The target was Transposase InsO and inactivated derivatives.

Target sequence: MRKRGGRKRALGTRRPLALPSRPGERWSLDFVSDAFTDGRRFRVLAVVDDFTRECLCLVADTSLSGARLARELDSLIAKRGKPRTIVSDNGTEMTSMAILKWCQETKVEWHYIAPGKPMQNGFVESFNGSFRDECLNETLFSTLTQARTAITAWKEDYNRNRPHSSLGNITPSEFAMKMAMEKQAA

Starting nanobody, numbered sequentially along the chain: EVQLVESGGGVVQPGGSLRLSCAASGFTFPILVMYWYRQAAGIERELIASILSDGTADFVDSVKGRFTISRDNSENTMYLQMNSLRAEDTGLYYCASIAEPSGNDFRLEFYWGQGTLVTVSS

This is the structural model for those sequences.
């Protein structure tokens, strides 16, 4: 058995381990880039629950800083509760002081995966591929409002109408509901 | 083996200066971001500064204007220049970074040095 360093870390104190065993345990996030018809760029913050496969948010904007990411995560936590772990690549926003401070304050563990390497949470990469192919590439957007409308509709359709074999051929929303009811009955 | 080694700590009077160094080895280069943390007795480690591979730096408000940070990518070394030191700056200063460990692991891990002690007292 190989050991690495041996010390706990303030940010991302554990390397990513096995897949999560319950909803709300681990979120994965990434940014997906696109452009308007006039060539201006925008990005979409995508956050998914690694257990339920539910898309928790898709936030489109022309500027998404580490501080903005922290505010969006605060909004998600208010709605969904705090995850134990967040997983991402090591992009500038995810390694910003705003996010490190946010992690210190919330005690959320942030784990980073090397760009371009296979990772256990390859679901977010598959999710982003589907999102790009089925939503972003299917529509030419001229305004941010137009993009946000289409993205919201796609997110709702994905969560409610897409069965996953990994979930026993039910949708992410159905699986999340099932798990929430099991937690209340316990 | 990934290692971070701090040096340059010591005892200094209020208003004095120290320069800390952090030498990195065993990383897959370039190291995208490096950090300085400090820890006073009885308090959690506090992030105080960061520097990206392109030299872009950021600081917490309590050290802005007094501390500067730089890095030498050819020597894989980061520096923290601490000026106008105050008693509240006393603590153990840690260098940190996110790096791919050696071996076949797909995860980046957060690595810490052992720390270098800075004491500001009259």
């Amino acid at each position: 058995m190989r050991k690495r360093g041996g010390r706990k870390r303030a940010l991302g104190t554990r390397r990513p381990l096995a897949l999560p065993s319950r909803p709300g345990e681990r979120w994965s996030l990434d940014f997906v880039s696109d452009a308007f018809t006039d060539g201006r760029r925008f990005r979409v913050l995508a956050v998914v629950d690694d257990f339920t496969r539910e898309c928790l948010c898709l936030v489109a904007d022309t500027s998404l800083s580490g501080a903005r990411l922290a505010r969006e995560l605060d909004s998600l936590i208010a709605k969904r509760g705090k995850p134990r772990t967040i997983v991402s690549d090591n992009g500038t926003e995810m390694t910003s002081m705003a996010i490190l401070k946010w992690c210190q304050e919330t005690k959320v563990e942030w784990h980073y995966i090397a760009p371009g390497k296979p990772m256990q949470n390859g679901f977010v990469e598959s999710f982003n591929g589907s999102f790009r192919d089925e939503c972003l590439n299917e529509t030419l957007f001229s305004t941010l409002t137009q993009a946000r409308t289409a993205i919201t509709a796609w997110k709702e359709d994905y969560n409610r109408n897409r069965p996953h074999s990994s979930l026993g051929n039910i949708t992410p929303s159905e699986f999340a509901m099932k798990m929430a009811m099991e937690k209340q009955a316990a | 083996e990934v290692q971070l080694v701090e040096s340059g700590g010591g005892v200094v009077q209020p208003g004095g200066s120290l320069r800390l160094s952090c030498a990195a080895s065993g990383f897959t280069f370039p190291i995208l971001v490096m950090y300085w943390y400090r820890q006073a007795a009885g308090i959690e480690r506090e992030l105080i500064a960061s520097i990206l591979s392109d030299g872009t730096a950021d600081f917490v408000d309590s050290v802005k204007g007094r501390f500067t940070i730089s890095r030498d990518n050819s020597e894989n070394t980061m520096y923290l220049q601490m000026n106008s030191l105050r008693a509240e700056d006393t603590g153990l200063y840690y260098c940190a970074s996110i790096a791919e460990p050696s071996g076949n692991d797909f995860r980046l891990e957060f690595y810490w040095g052992q720390g270098t002690l800075v004491t500001v007292s009259s």

All structures and outcomes described here came from a model's predictions, and none was measured experimentally.

The first variant changed the nanobody's Phe59 to Trp in CDR2 and Leu108 to Gln in CDR3. Phe59 had only grazed target Met97, whereas Leu108 lay against target Asn90, Tyr112, Ile113 and Ala114, sharing a backbone hydrogen bond with Tyr112. Modelled in complex with the target, this was seemingly a weaker binder, so the starting design remained the parent. No reliable pose emerged. A polar amide may have suited leucine's largely nonpolar surroundings poorly, though the tryptophan could also have contributed.

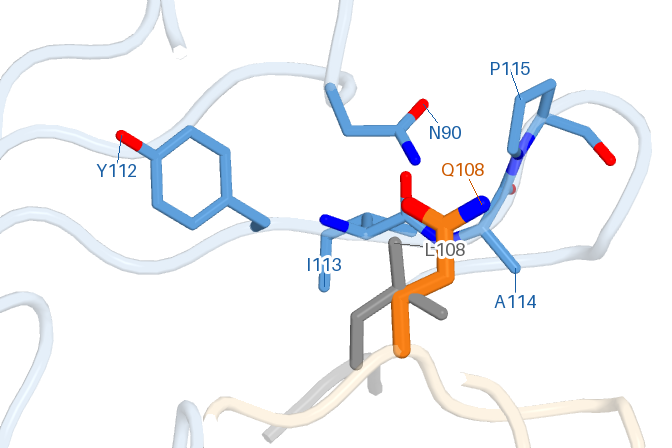
Leu108 to Gln, overlaid on the parent's pose near target Asn90 and Tyr112 through Pro115, with the old side chain gray, the new one orange and target residues blue. These views use one predicted model apiece and draw its polar contacts as dashes; the discussion ignores those that don't recur across predictions.

Next came Glu100 to Met and Phe110 to Gln, both in CDR3. Glu100 had formed a salt bridge with target Lys117, while Phe110 had no consistent partner. The variant was predicted to bind far worse and could not be placed with confidence. Losing the charge pair was one plausible cause, and losing an aromatic ring that supported the loop was another.

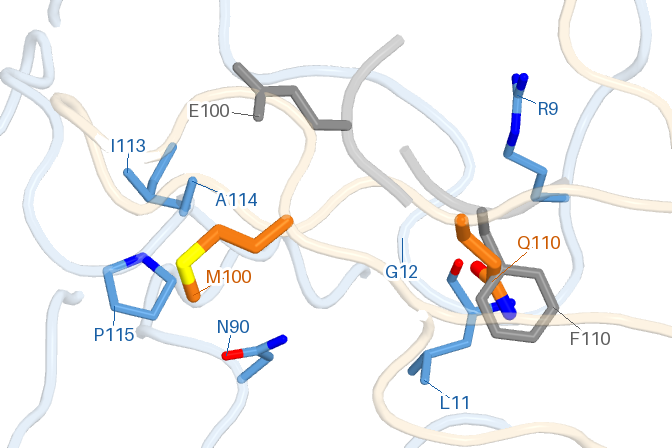
Glu100 to Met and Phe110 to Gln, overlaid on the parent's pose, with target residues including Arg9, Asn90 and Ala114.

Ile98 to Val was paired with Arg107 to Asp, again in CDR3. Ile98 had rested on target Tyr112, and Arg107 sat near the like charge of target Arg15. According to the model, the pair likely diminished binding greatly. The binding geometry was unresolved. Aspartate should have relieved any repulsion, so perhaps the shorter valine lost packing, or position 107 tolerated a carboxylate poorly.

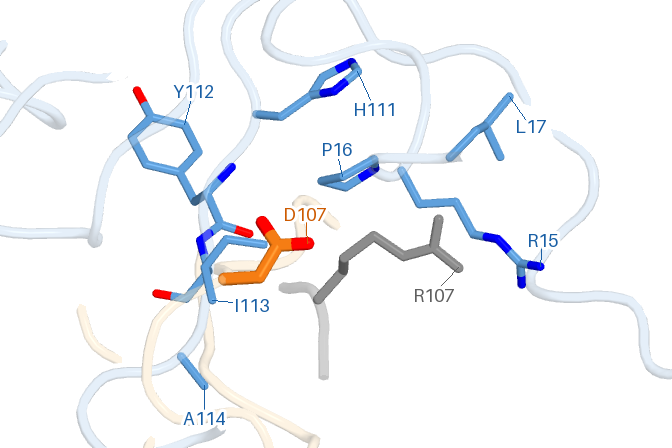
Arg107 to Asp, superposed on the parent's pose near target Arg15, Leu17 and His111.

Another CDR3 variant combined Phe106 to Ile with Phe110 to Pro. Phe106 had made a main-chain hydrogen bond with target Ala114 and touched target Lys117 and Pro118; Phe110 had no lasting contact. The computed effect was to weaken binding severely, leaving no trustworthy pose. Proline restricts the backbone and lacks an amide hydrogen, so it may have distorted the loop, but its effect could not be separated from the isoleucine's.

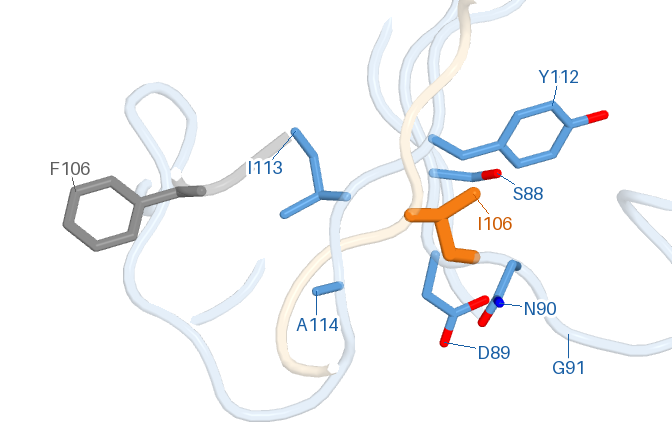
Phe106 to Ile, superposed on the parent's pose, with target residues including Asn90, Tyr112 and Ala114.

Val33 to Asn in CDR1 was then tried with Leu108 to Tyr. Val33 had packed against target Thr95, and Leu108 against target Asn90 and Tyr112 through Ala114. In the model this variant probably bound more strongly, and it became the parent. Asn33 hydrogen-bonded to Thr95, while Tyr108 kept the leucine's contacts and also reached target Pro115. Either a polar partner for the threonine or the broader packing could have explained the gain.

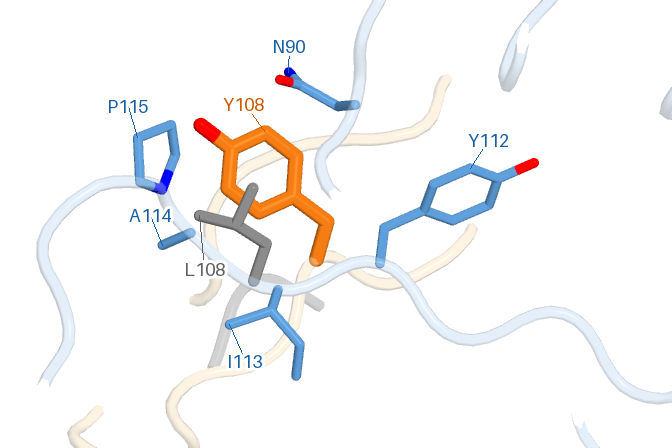
Leu108 to Tyr beside target Asn90 and Tyr112 through Pro115.

On that parent, Arg107 to Val was combined with the reversion of Tyr108 to Leu. Arg107 now lay against target Leu17, and Tyr108 covered target Asn90 and Tyr112 through Pro115. The modelled complex suggested a stronger binder, and this became the parent, carrying Asn33 and Val107. Val107 still touched Leu17, and Leu108 gave up only Pro115. The pose shifted, bringing binder Val60 onto target Met97 and binder Glu100 onto target Ala114. A small nonpolar residue plausibly suited Leu17 better than arginine had, although the reversion may also have helped.

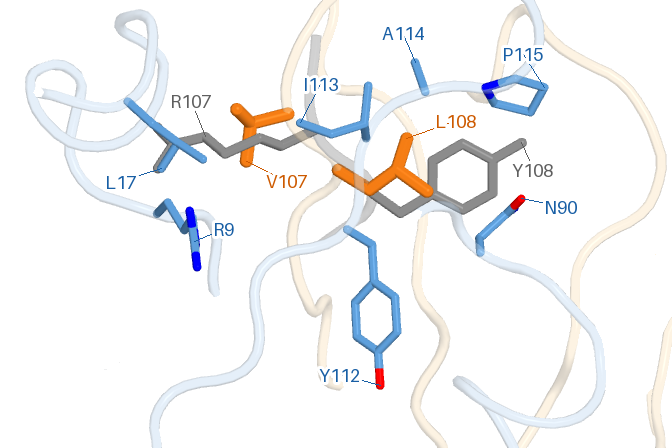
Arg107 to Val and Tyr108 to Leu, with target residues including Leu17, Asn90 and Tyr112.

The following variant carried Asp58 to Asn in CDR2 and Leu108 to Thr. Asp58 had contacted target Met97, and Leu108 occupied its patch around target Tyr112. This variant was predicted to bind much worse, with no dependable pose. Threonine is shorter, more polar and branched nearer the backbone than leucine, so it may have filled the patch badly; removing the charge at 58 could also have mattered.

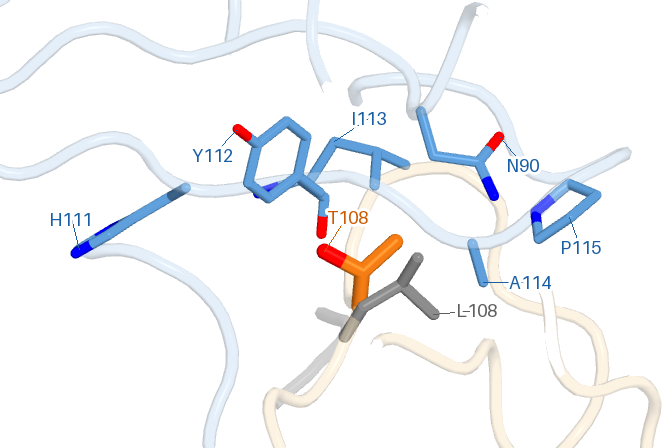
Leu108 to Thr, overlaid on the parent's pose near target Asn90 and His111 through Pro115.

Asp58 to Met and Phe59 to Val altered neighbouring CDR2 residues, the first resting on target Met97 and the second just brushing it. By the model's account, they likely reduced binding sharply. The complex was too uncertain to interpret, and the modest original contacts did not explain so large a loss.

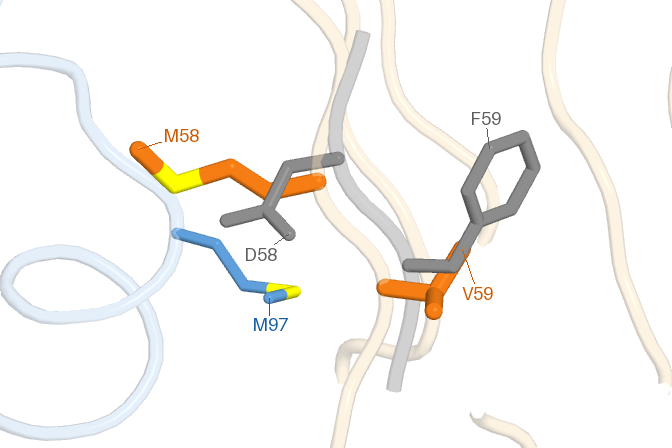
Asp58 to Met and Phe59 to Val beside target Met97.

Back in CDR3, Ser102 to Tyr accompanied Phe106 to Asn. Ser102 had no regular contact, while in this parent Phe106 touched target Gln120 and kept its backbone bond to target Ala114. The predicted effect was to leave binding about as it was, and the parent was retained. Tyr102 found no steady partner either. In a shifted pose, Asn106 preserved the backbone bond and met target Lys117, and binder Val107 gained target His111. The main chain at 106 therefore seemed more important than the ring.

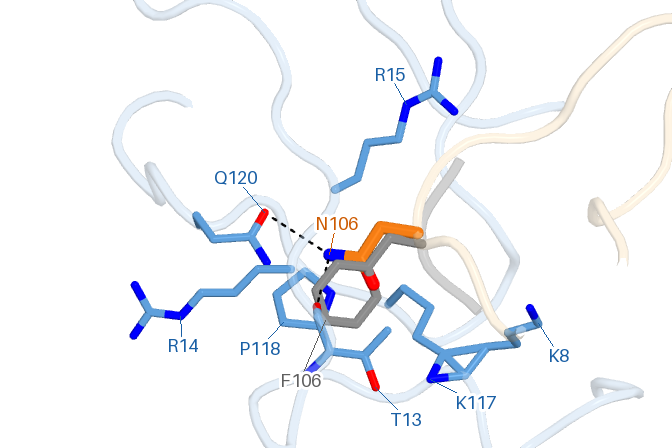
Phe106 to Asn, with the parent overlaid on the variant's pose and target residues including Lys117, Pro118 and Gln120.

Tyr35 to Lys was a single substitution in CDR1. The tyrosine had hydrogen-bonded to the backbone of target Thr95 and leaned on target Leu100. As modelled, the variant probably bound far less strongly, and it had no convincing pose. Lysine can donate hydrogen bonds, but a flexible, charged chain was presumably a poor replacement for a rigid ring holding a hydroxyl beside a leucine.

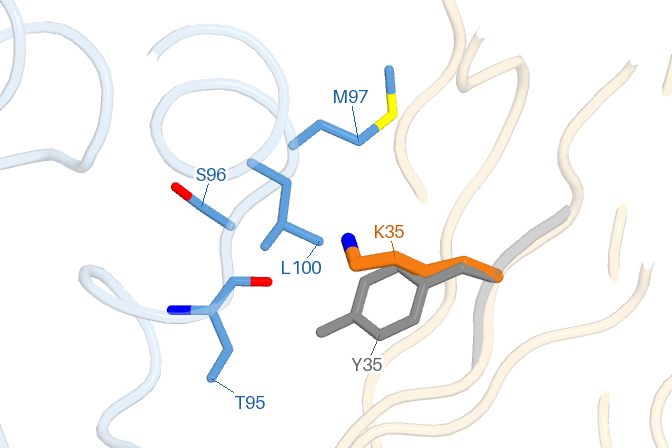
Tyr35 to Lys, superposed on the parent's pose near target Thr95, Ser96, Met97 and Leu100.

Tyr35 to Phe was then combined with Val107 to Ile. Tyr35 had engaged target Thr95 and Leu100, and Val107 had touched target Leu17. Modelled with the target, the variant appeared a much weaker binder, and its placement was uncertain. Phenylalanine lacks the hydroxyl needed for the bond to Thr95, which made it the likelier cause, though the extra bulk at 107 was not excluded.

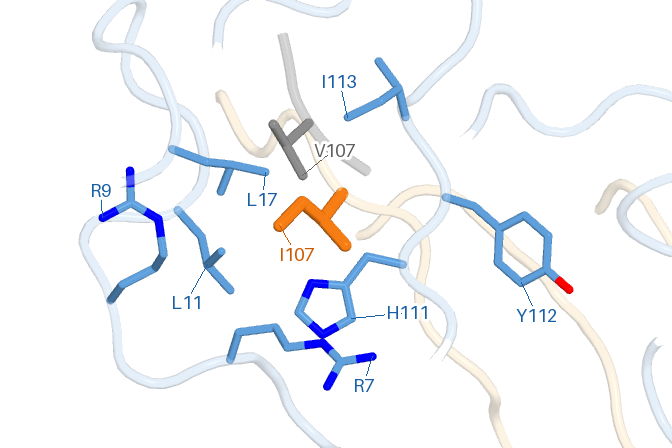
Val107 to Ile among target residues including Arg9, Leu17 and His111.

Leu32 to Tyr changed a CDR1 residue that had made no persistent contact with the target. The variant was predicted to bind better and became the parent. Tyr32 packed against target Pro115, while the pose shifted and binder Glu100 left target Ala114. Aromatic rings often stack well on proline, and the longer side chain probably reached a surface that leucine could not.

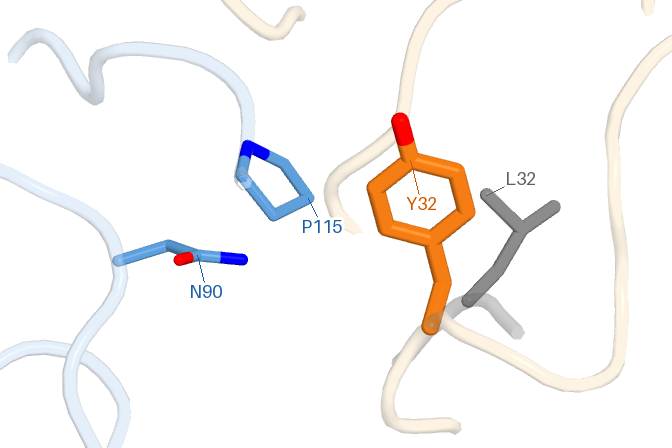
Leu32 to Tyr near target Asn90 and Pro115.

Tyr32 to Trp then replaced the ring lying on target Pro115. The model indicated that this likely diminished binding a great deal. Trp32 lost the proline and only skimmed target Asn90. As the pose moved, binder Glu44 lost target Gln104 and a salt bridge to target Lys107, and binder Ile98 traded target Leu100 for Thr95. Binder Asp105 gained contacts with target Ile113 and Ala114, apparently too little to compensate. The indole may have been too large to sit where tyrosine had.

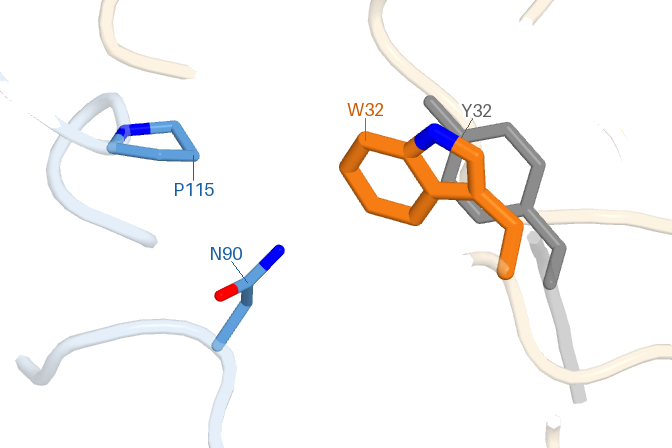
Tyr32 to Trp near target Asn90 and Pro115.

Leu108 to Phe was tested alone, at a position that in this parent touched target Asn90, Tyr112 and Ala114. Its computed effect was to weaken binding greatly. Phe108 kept those contacts, including the backbone bond, and added target Ile113 and Pro115, while binder Ile98 gained target Thr95. In the shifted pose, however, binder Tyr32 lost Pro115 and binder Val107 lost target Leu17. The ring may have competed with Tyr32 for the proline, which would explain why tyrosine at 108 had been acceptable while position 32 was still leucine.

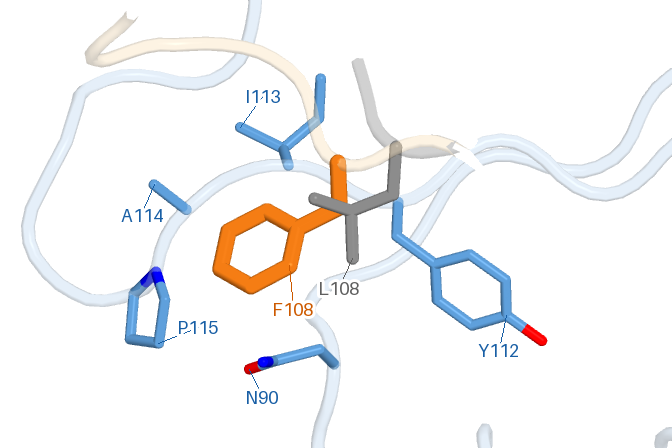
Leu108 to Phe beside target Asn90 and Tyr112 through Pro115.

Tyr35 to Phe was also paired with Asp58 to Ser. Tyr35 had bonded to target Thr95 and touched target Leu100, and Asp58 had lain against target Met97. On the prediction, this variant probably bound much less strongly. Phe35 and Ser58 retained the packing, but the hydrogen bond was gone. Binder Ser50 also lost Met97 and binder Ile98 lost Leu100, while binder Leu52 picked up target Thr92. The missing hydroxyl was again the main suspect, although it was not the only change.

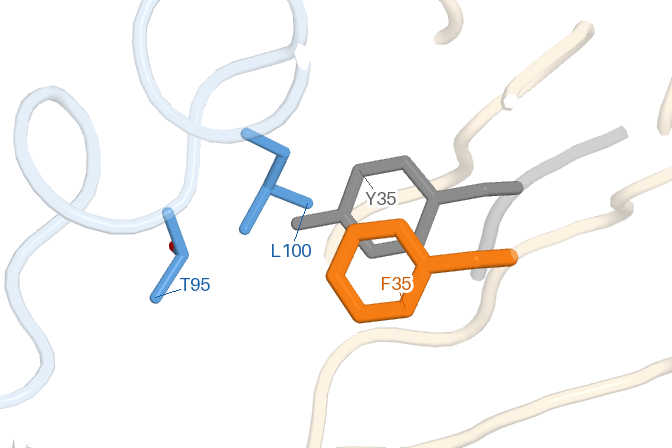
Tyr35 to Phe beside target Thr95 and Leu100.

Tyr35 to Ile, on its own, replaced the same link to target Thr95 and Leu100. In the modelled complex it was seemingly a far weaker binder. Ile35 still touched Leu100 but made no hydrogen bond, and binder Glu44 and Ile98 lost their packing on target Gln104 and Leu100, respectively. Nonpolar contact alone appeared insufficient here.

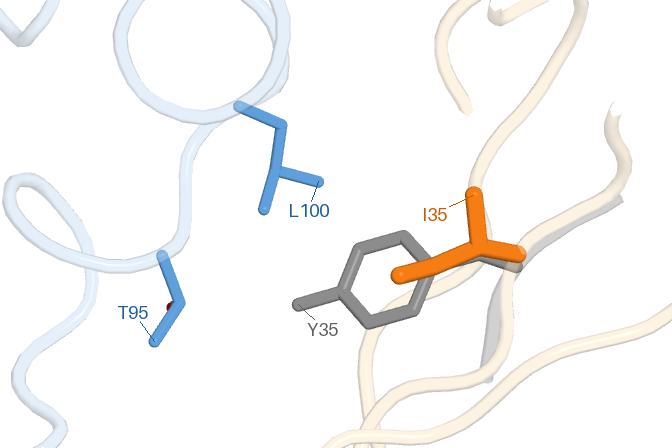
Tyr35 to Ile beside target Thr95 and Leu100.

Tyr32 to Trp and Tyr35 to Ile together replaced one tyrosine on target Pro115 and another on target Thr95 and Leu100. The variant was predicted to bind far worse and yielded no credible pose. Each substitution had been damaging alone, and neither seemed to offset the other.

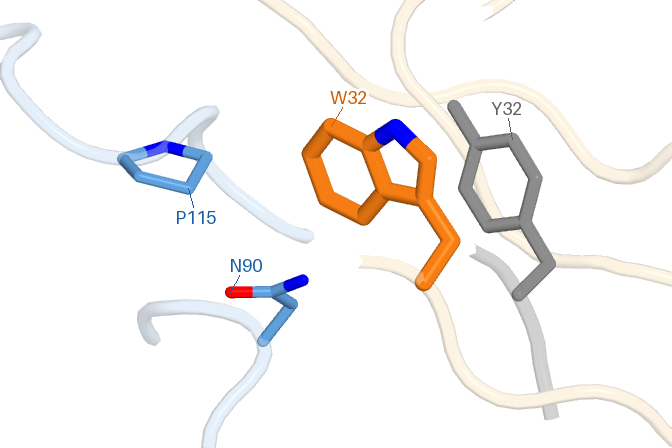
Tyr32 to Trp in the double variant, with target Asn90 and Pro115.

The best design overall carried Leu32 to Tyr, Val33 to Asn and Arg107 to Val. It was predicted to bind far better than the starting nanobody, with moderate confidence in the modelled interface.

Final sequence: EVQLVESGGGVVQPGGSLRLSCAASGFTFPIYNMYWYRQAAGIERELIASILSDGTADFVDSVKGRFTISRDNSENTMYLQMNSLRAEDTGLYYCASIAEPSGNDFVLEFYWGQGTLVTVSS

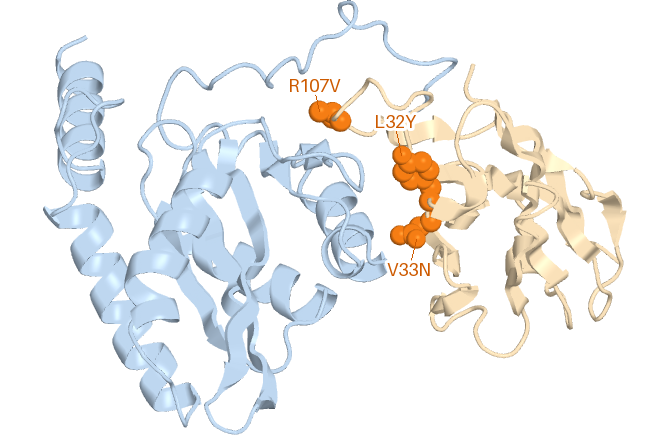
The final complex, with the target pale blue, the nanobody pale orange and the side chains that differ from the start as orange spheres.

Against this target, the predictions favored a binder anchored through CDR1 and CDR3. The clearest preference was for Tyr35, with its ring on target Leu100 and its hydroxyl bonded to the backbone of target Thr95. Tyrosine was also favored at 32, against target Pro115. Asn33 offered Thr95 a polar partner and Val107 gave target Leu17 a compact nonpolar one, though neither substitution was tested alone. Leucine suited position 108, where the backbone paired with target Tyr112, while position 106 accepted phenylalanine or asparagine with its backbone bond to target Ala114 intact.

Around that core, the favored design kept binder Leu47, Ser50 and Asp58 on target Met97, binder Ile98 on target Leu100 and Tyr112, and framework Glu44 and Arg45 at target Gln104, with Glu44 also pairing with target Lys107. The predictions argued against replacing Tyr35, enlarging position 32 to tryptophan, or putting phenylalanine at 108 alongside Tyr32. More tentatively, because the substitutions came in pairs, they disfavored glutamine or threonine at 108, aspartate at 107, and changes to Asp58, Phe59 or Phe110.